# Substitutions in an antibody against mitochondrial thioredoxin

The starting design is an antibody Fv that sits over the active-site region of bovine mitochondrial thioredoxin.

Target sequence: TFNIQDGPDFQDRVVNSETPVVVDFHAQWCGPCKILGPRLEKVVAKQHGKVVMAKVDIDDHTDLALEYEVSAVPTVLAMKNGDVVDKFVGIKDEDQLEAFLKKLIG

Starting design: VH: QVQLVQSGAEVKKPGASVKVSCKASGYTFTSDIINWVRQAPRQGLEWMGMIRPKTGVARYAQKFKDRVTMTRDTSTSTVYMELSSLRSEDTAVYYCARFDLAITDDEIEDYWGQGTLVTVSS VL: DIVMTQTPLSLSVTPGQPASISCRSSESLNELDDISLLYWYLHKPGQPPQLLIYLASNRLSGVPDRFSGSGSGTDFTLKISRVEAEDVGVYYCMQDLKLPLTFGGGTKVEIK

Every complex here is a computed model, and every binding outcome is a prediction drawn from such models, not a measurement. Binder residues carry H: or L: for the heavy or light chain, and target residues have no prefix. Numbering is sequential along each chain.

The heavy chain's first two complementarity-determining regions (CDRs) meet Gln28, Trp29 and an acidic patch formed by Asp57, Asp59 and Asp60. CDR-H3 lies against Lys34, Ile35 and Pro38, while CDR-L1 covers a largely nonpolar surface around Pro32, Ile35 and Ile91. Each variant is built from and compared with the working design, the best one so far.

## 1. H:R52L

H:Arg52 in CDR-H2 hydrogen-bonds to Gln28 and forms salt bridges with Asp57 and Asp60. What happens with leucine in its place?

The substitution is predicted to be deleterious and is set aside. The variant cannot be placed reliably on the target, so its contacts are unknown. Leucine offers neither charge nor side-chain hydrogen bonds, which this acidic patch probably needs.

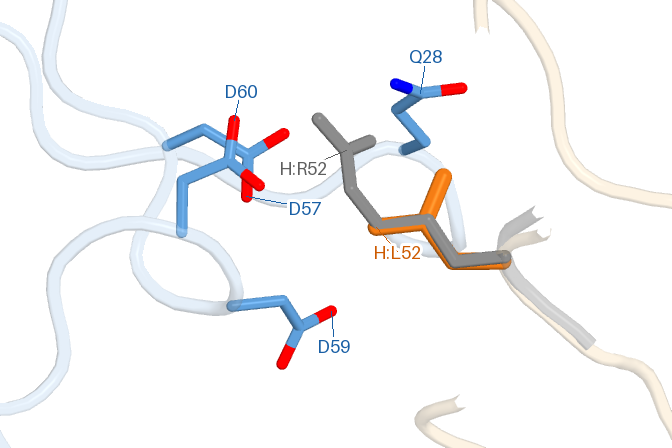
H:R52L beside Gln28, Asp57, Asp59 and Asp60, with the old side chain gray, the new one orange and target residues blue. Here and below, any dashes link polar atoms that lie close in one sampled model; the discussion ignores those that don't recur across predictions.

## 2. L:E31V

L:Glu31 in CDR-L1 rests against Pro32 and Ile91. How does valine compare?

Valine is expected to enhance affinity, and it joins the working design. It keeps those contacts and also reaches Ile35. A branched hydrocarbon likely suits this nonpolar surface better than a carboxylate, which is costly to remove from water.

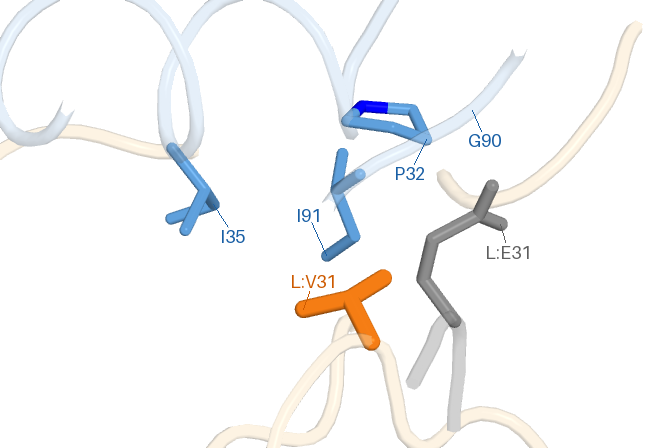
L:E31V with Pro32, Ile35, Gly90 and Ile91.

## 3. H:K54Y/H:A102R

H:Lys54 in CDR-H2 lies against Asp60 in a salt bridge, and H:Ala102 in CDR-H3 grazes Lys34. What do tyrosine and arginine do here?

The pair is predicted to be strongly deleterious and is dropped. No dependable binding geometry emerges. Tyrosine cannot form the salt bridge, and arginine may repel Lys34, but their effects cannot be separated.

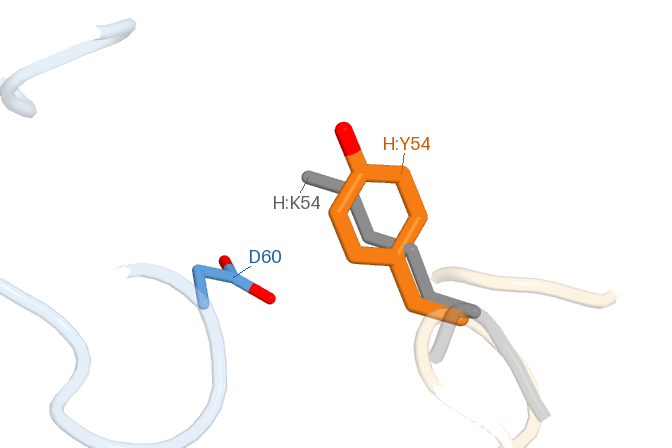
H:K54Y beside Asp60.

## 4. L:I35N/L:L99H

L:Ile35 in CDR-L1 contacts the target's Ile35, while L:Leu99 in CDR-L3 leans on Trp29. How do asparagine and histidine fare?

Together they are expected to reduce affinity greatly, and neither is kept. The modelled complex is too uncertain to give contacts. Both put polar groups where hydrocarbon met a hydrophobic partner, so either could be responsible.

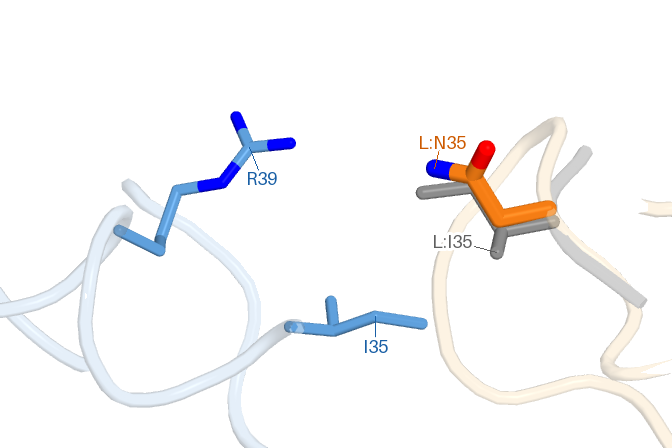
L:I35N near the target's Ile35 and Arg39.

## 5. H:A102Y

H:Ala102 only brushes Lys34. Does a much larger tyrosine make a difference?

The substitution is predicted to be neutral, so alanine stays. Tyrosine finds no lasting contact with the target, suggesting that this position has room for bulk but gains nothing from it.

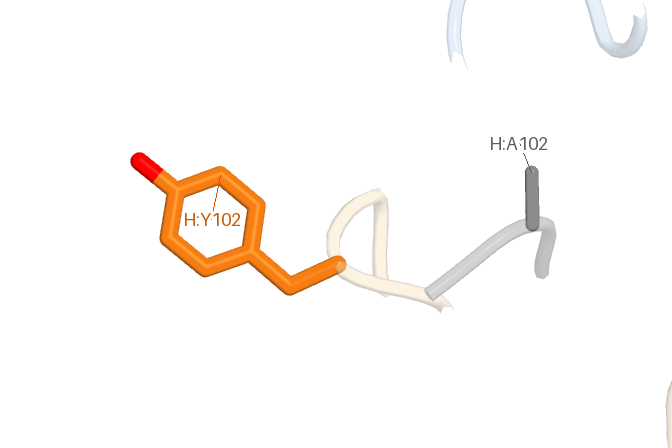
H:A102Y, with the old binder laid onto the new pose and no target residue close enough to draw.

## 6. L:L32H

In the working design, L:Leu32 of CDR-L1 sits against Arg39, Ile91 and Asp93. What follows from making it histidine?

Histidine is expected to reduce affinity and is not kept. It touches Ile91, Lys92 and Asp93 and hydrogen-bonds to Gln96, but leaves Arg39. The new bond apparently does not make up for leucine's nonpolar fit.

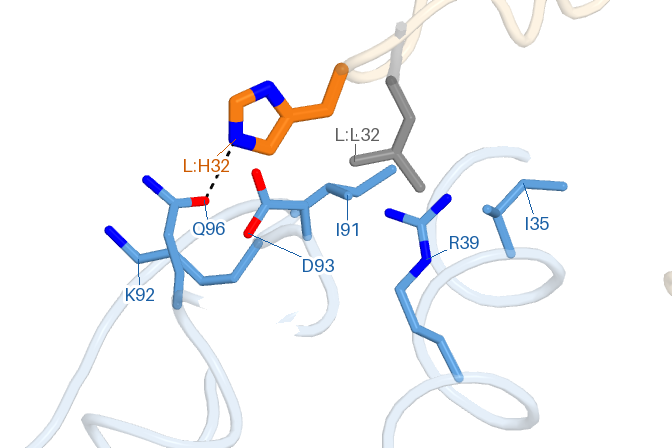
L:L32H among Arg39, Ile91, Lys92, Asp93 and Gln96.

## 7. H:I33V/H:L101Q

H:Ile33 in CDR-H1 contacts Gln28 and Trp29, with a backbone hydrogen bond to Gln28. H:Leu101 in CDR-H3 skims Lys34. What is the effect of valine and glutamine?

The combination is predicted to be neutral and is not adopted. Both new residues touch Gln28, but position 33 loses its hydrogen bond and Trp29 contact. Elsewhere, H:Asp100 and H:Ile103 gain backbone hydrogen bonds to Lys34, and L:Leu32 reaches Lys92. Gains and losses may cancel.

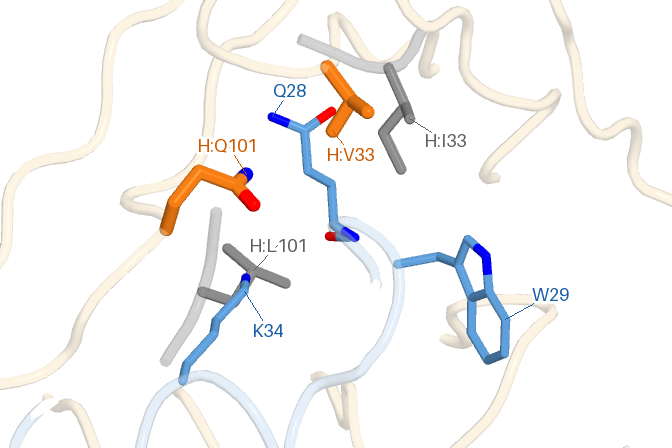
H:I33V/H:L101Q with Gln28, Trp29 and Lys34.

## 8. H:I33M

H:Ile33 therefore still meets Gln28 and Trp29. How does a longer, unbranched methionine do?

No real change in affinity is expected, and isoleucine remains. Methionine touches Gln28 without the backbone bond or the Trp29 contact, so these seem dispensable at this position.

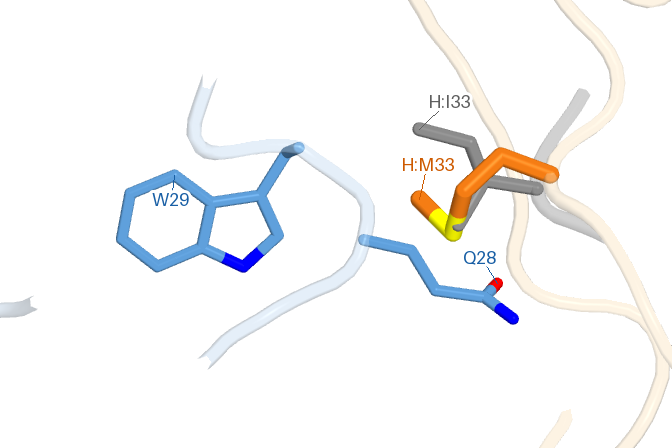
H:I33M beside Gln28 and Trp29.

## 9. H:D32T/L:L97E

H:Asp32 in CDR-H1 has only slight contact with Gln28, as L:Leu97 in CDR-L3 now has with Pro32. What if they become threonine and glutamate?

This variant is predicted to be neutral and is left behind. Both new residues remain marginal to the interface, which may explain the tolerance. L:Asp96 gains a backbone bond to Gly31, while H:Arg52 loses its bond to Gln28 and L:Leu37 its contact with Ile35.

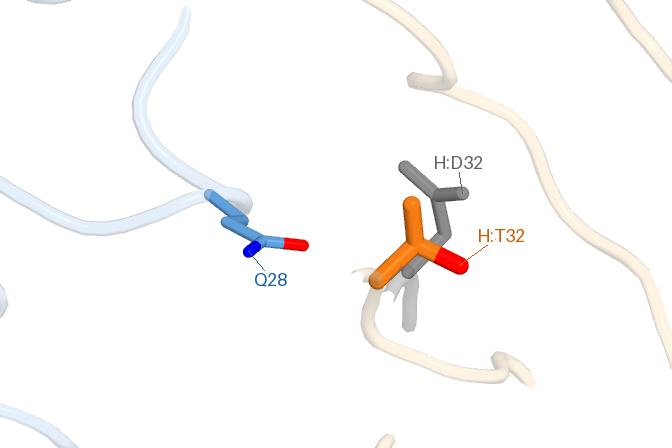
H:D32T beside Gln28.

## 10. L:L32K

L:Leu32 lies against Arg39, Ile91 and Asp93. How does lysine fare among these mixed neighbours?

Lysine is expected to reduce affinity sharply and is rejected. It makes only glancing contact with Arg39, Ile91 and Gln96, and no salt bridge with Asp93. As with histidine, lost nonpolar packing is a likely cause, perhaps compounded by repulsion from Arg39.

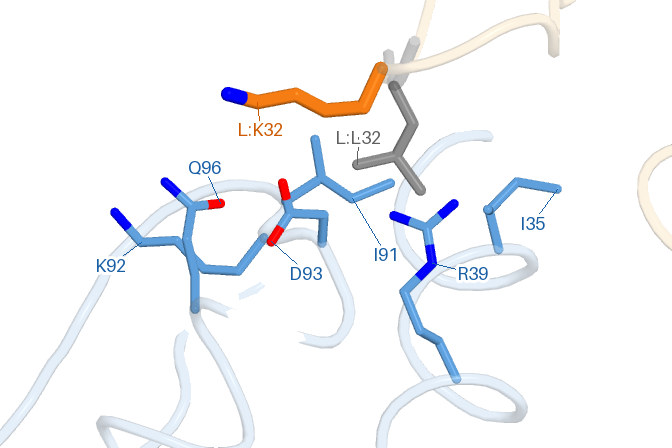
L:L32K among Arg39, Ile91, Asp93 and Gln96.

## 11. L:I35D

L:Ile35 rests on the target's Ile35. What does aspartate do there?

It is predicted to be deleterious, so isoleucine stays. Aspartate holds no consistent target contact, although L:Leu32 picks up Lys92 and L:Leu97 picks up Pro32. The hydrophobic pairing probably matters, which also fits the asparagine in variant 4.

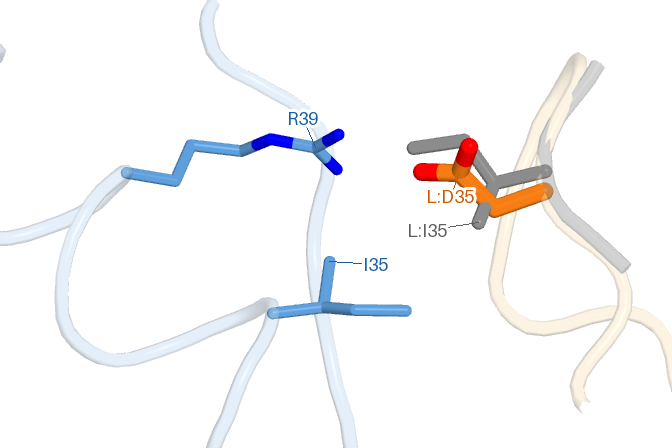
L:I35D near the target's Ile35 and Arg39.

## 12. H:T55I/L:V31A

H:Thr55 in CDR-H2 lightly touches Asp59 and Asp60, while L:Val31 fits against Pro32, Ile35 and Ile91. What comes of isoleucine and alanine?

The pair is expected to reduce affinity and is discarded. H:Ile55 settles against Asp59 and H:Arg52 against Gln28, but L:Ala31 scarcely reaches Ile35 and Ile91. The cost could come from thinner light-chain packing, from hydrocarbon beside an acid, or from both.

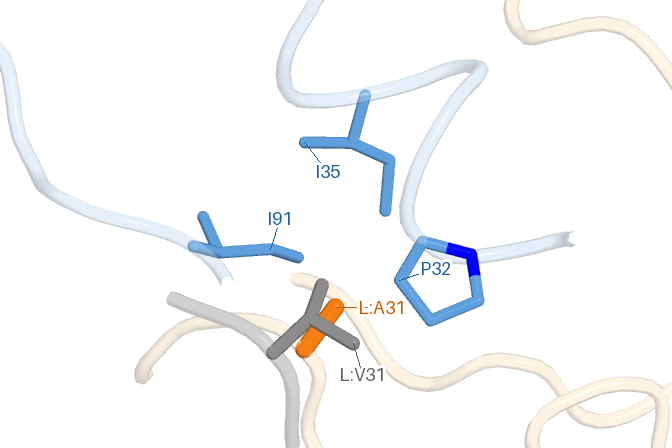
L:V31A with Pro32, Ile35 and Ile91.

## 13. H:I33T/L:D96T

H:Ile33 contacts Gln28 and Trp29, and L:Asp96 in CDR-L3 now only skirts Trp29, Gly31, Pro32 and Lys34. What happens with threonine at both positions?

The pair is predicted to be beneficial, and both enter the working design. H:Thr33 leaves Trp29 but keeps its packing and backbone bond with Gln28, adding a side-chain hydrogen bond to it. L:Thr96 bonds to Gly31, backbone to backbone.

Elsewhere, H:Asp32 bonds to Gln28, L:Leu32 meets Lys92 and L:Leu97 meets Pro32, while H:Lys54 loses its salt bridge. Better hydrogen bonding may explain the gain, though this variant alone cannot credit either substitution.

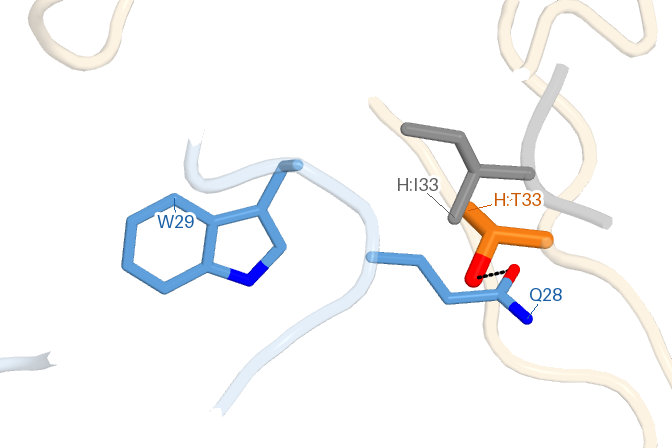
H:I33T beside Gln28 and Trp29.

## 14. L:T96D

L:Thr96 bonds to Gly31 through its backbone. Does restoring aspartate matter?

The reversal is expected to reduce affinity, so threonine is retained. Aspartate keeps the Gly31 bond, but H:Asp32 loses its bond to Gln28 and L:Leu32 its contact with Lys92. Threonine thus seems to contribute in its own right, perhaps by influencing how the Fv sits.

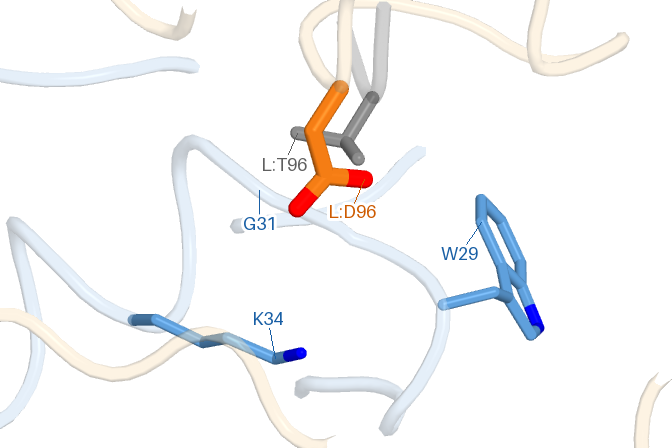
L:T96D with Trp29, Gly31 and Lys34.

## 15. H:T55N

H:Thr55 now hydrogen-bonds to the backbone of Asp59 and rests on Asp60. How does asparagine compare?

Asparagine is predicted to be deleterious and is not kept. The hydrogen bond survives, but the packing against Asp60 goes, as does that of H:Arg52 against Asp59. Threonine's compact, branched shape probably counts alongside its polarity.

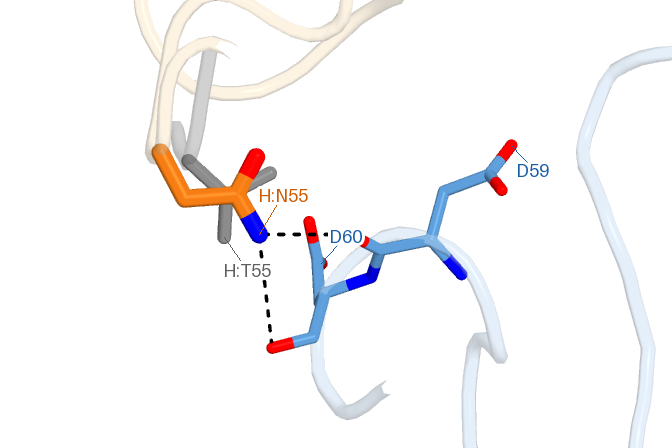
H:T55N beside Asp59 and Asp60.

## 16. H:D32Y

H:Asp32 hydrogen-bonds to Gln28 in the working design. What is the effect of tyrosine?

Tyrosine is expected to enhance affinity and is carried forward. It only grazes Gln28. H:Ile103 gains contact with Lys34, while H:Asp100 loses a salt bridge to Lys34 and L:Leu32 leaves Lys92. These contacts do not readily explain the improvement.

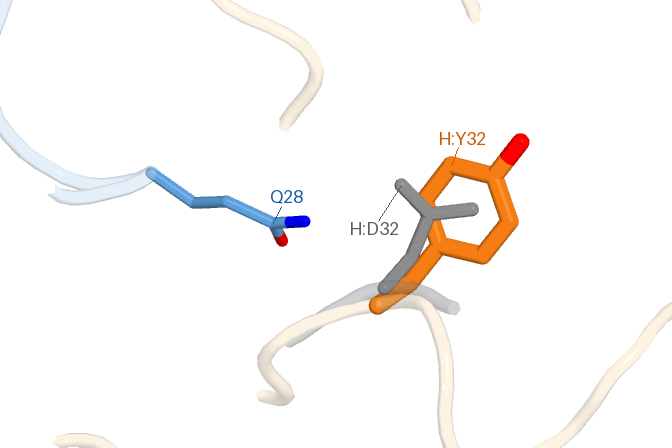
H:D32Y beside Gln28.

## 17. H:R52F/L:T96G

H:Arg52 bonds to Gln28, pairs with Asp57 and Asp60, and lies along Asp59 and Asp60. L:Thr96 bonds to the backbone of Gly31. How do phenylalanine and glycine fare?

They are predicted to be strongly deleterious, and the working design stands. No trustworthy pose is found. Losing arginine's charge plausibly hurts, as in variant 1, and glycine may loosen CDR-L3, but their shares are unknown.

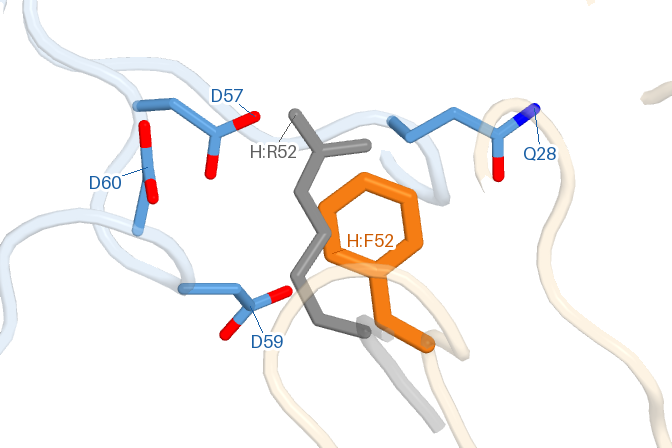
H:R52F with Gln28, Asp57, Asp59 and Asp60.

## What this target wants from a binder

The best design overall carries H:D32Y/H:I33T/L:E31V/L:D96T. It is predicted to bind far better than the start, with moderate confidence in the modelled interface.

Its sequence: VH: QVQLVQSGAEVKKPGASVKVSCKASGYTFTSYTINWVRQAPRQGLEWMGMIRPKTGVARYAQKFKDRVTMTRDTSTSTVYMELSSLRSEDTAVYYCARFDLAITDDEIEDYWGQGTLVTVSS VL: DIVMTQTPLSLSVTPGQPASISCRSSESLNVLDDISLLYWYLHKPGQPPQLLIYLASNRLSGVPDRFSGSGSGTDFTLKISRVEAEDVGVYYCMQTLKLPLTFGGGTKVEIK

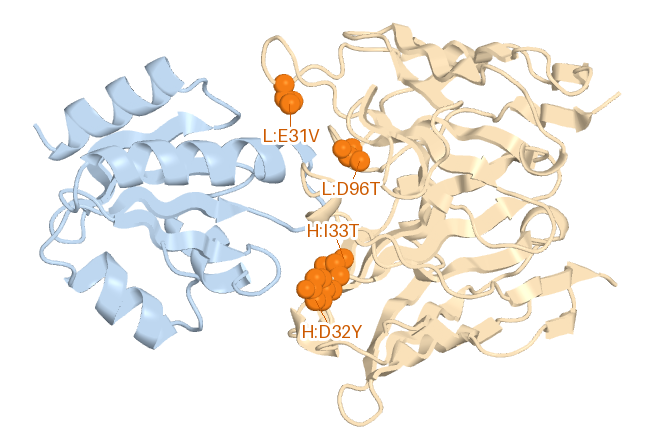
The whole final complex, with the target pale blue, the binder pale orange and side chains that differ from the start as orange spheres.

At the acidic patch, the predictions favor positively charged H:Arg52 and compact, polar H:Thr55, with H:Lys54 and H:Arg59 alongside. Around Pro32, Ile35 and Ile91 they favor aliphatic side chains on CDR-L1: L:Val31, L:Leu32 and L:Ile35. L:Leu37 adds to that surface, and H:Met50 and L:Leu99 cover Trp29, though none of these three is varied alone.

Threonine is favored at L:96, near Gly31, in company with H:Thr33 hydrogen-bonding to Gln28. Tyrosine is favored at H:32 despite little direct contact.

The predictions argue against replacing H:Arg52 with a hydrophobic residue, putting charged or polar groups at L:31, L:32 or L:35, and trading close packing for a hydrogen bond.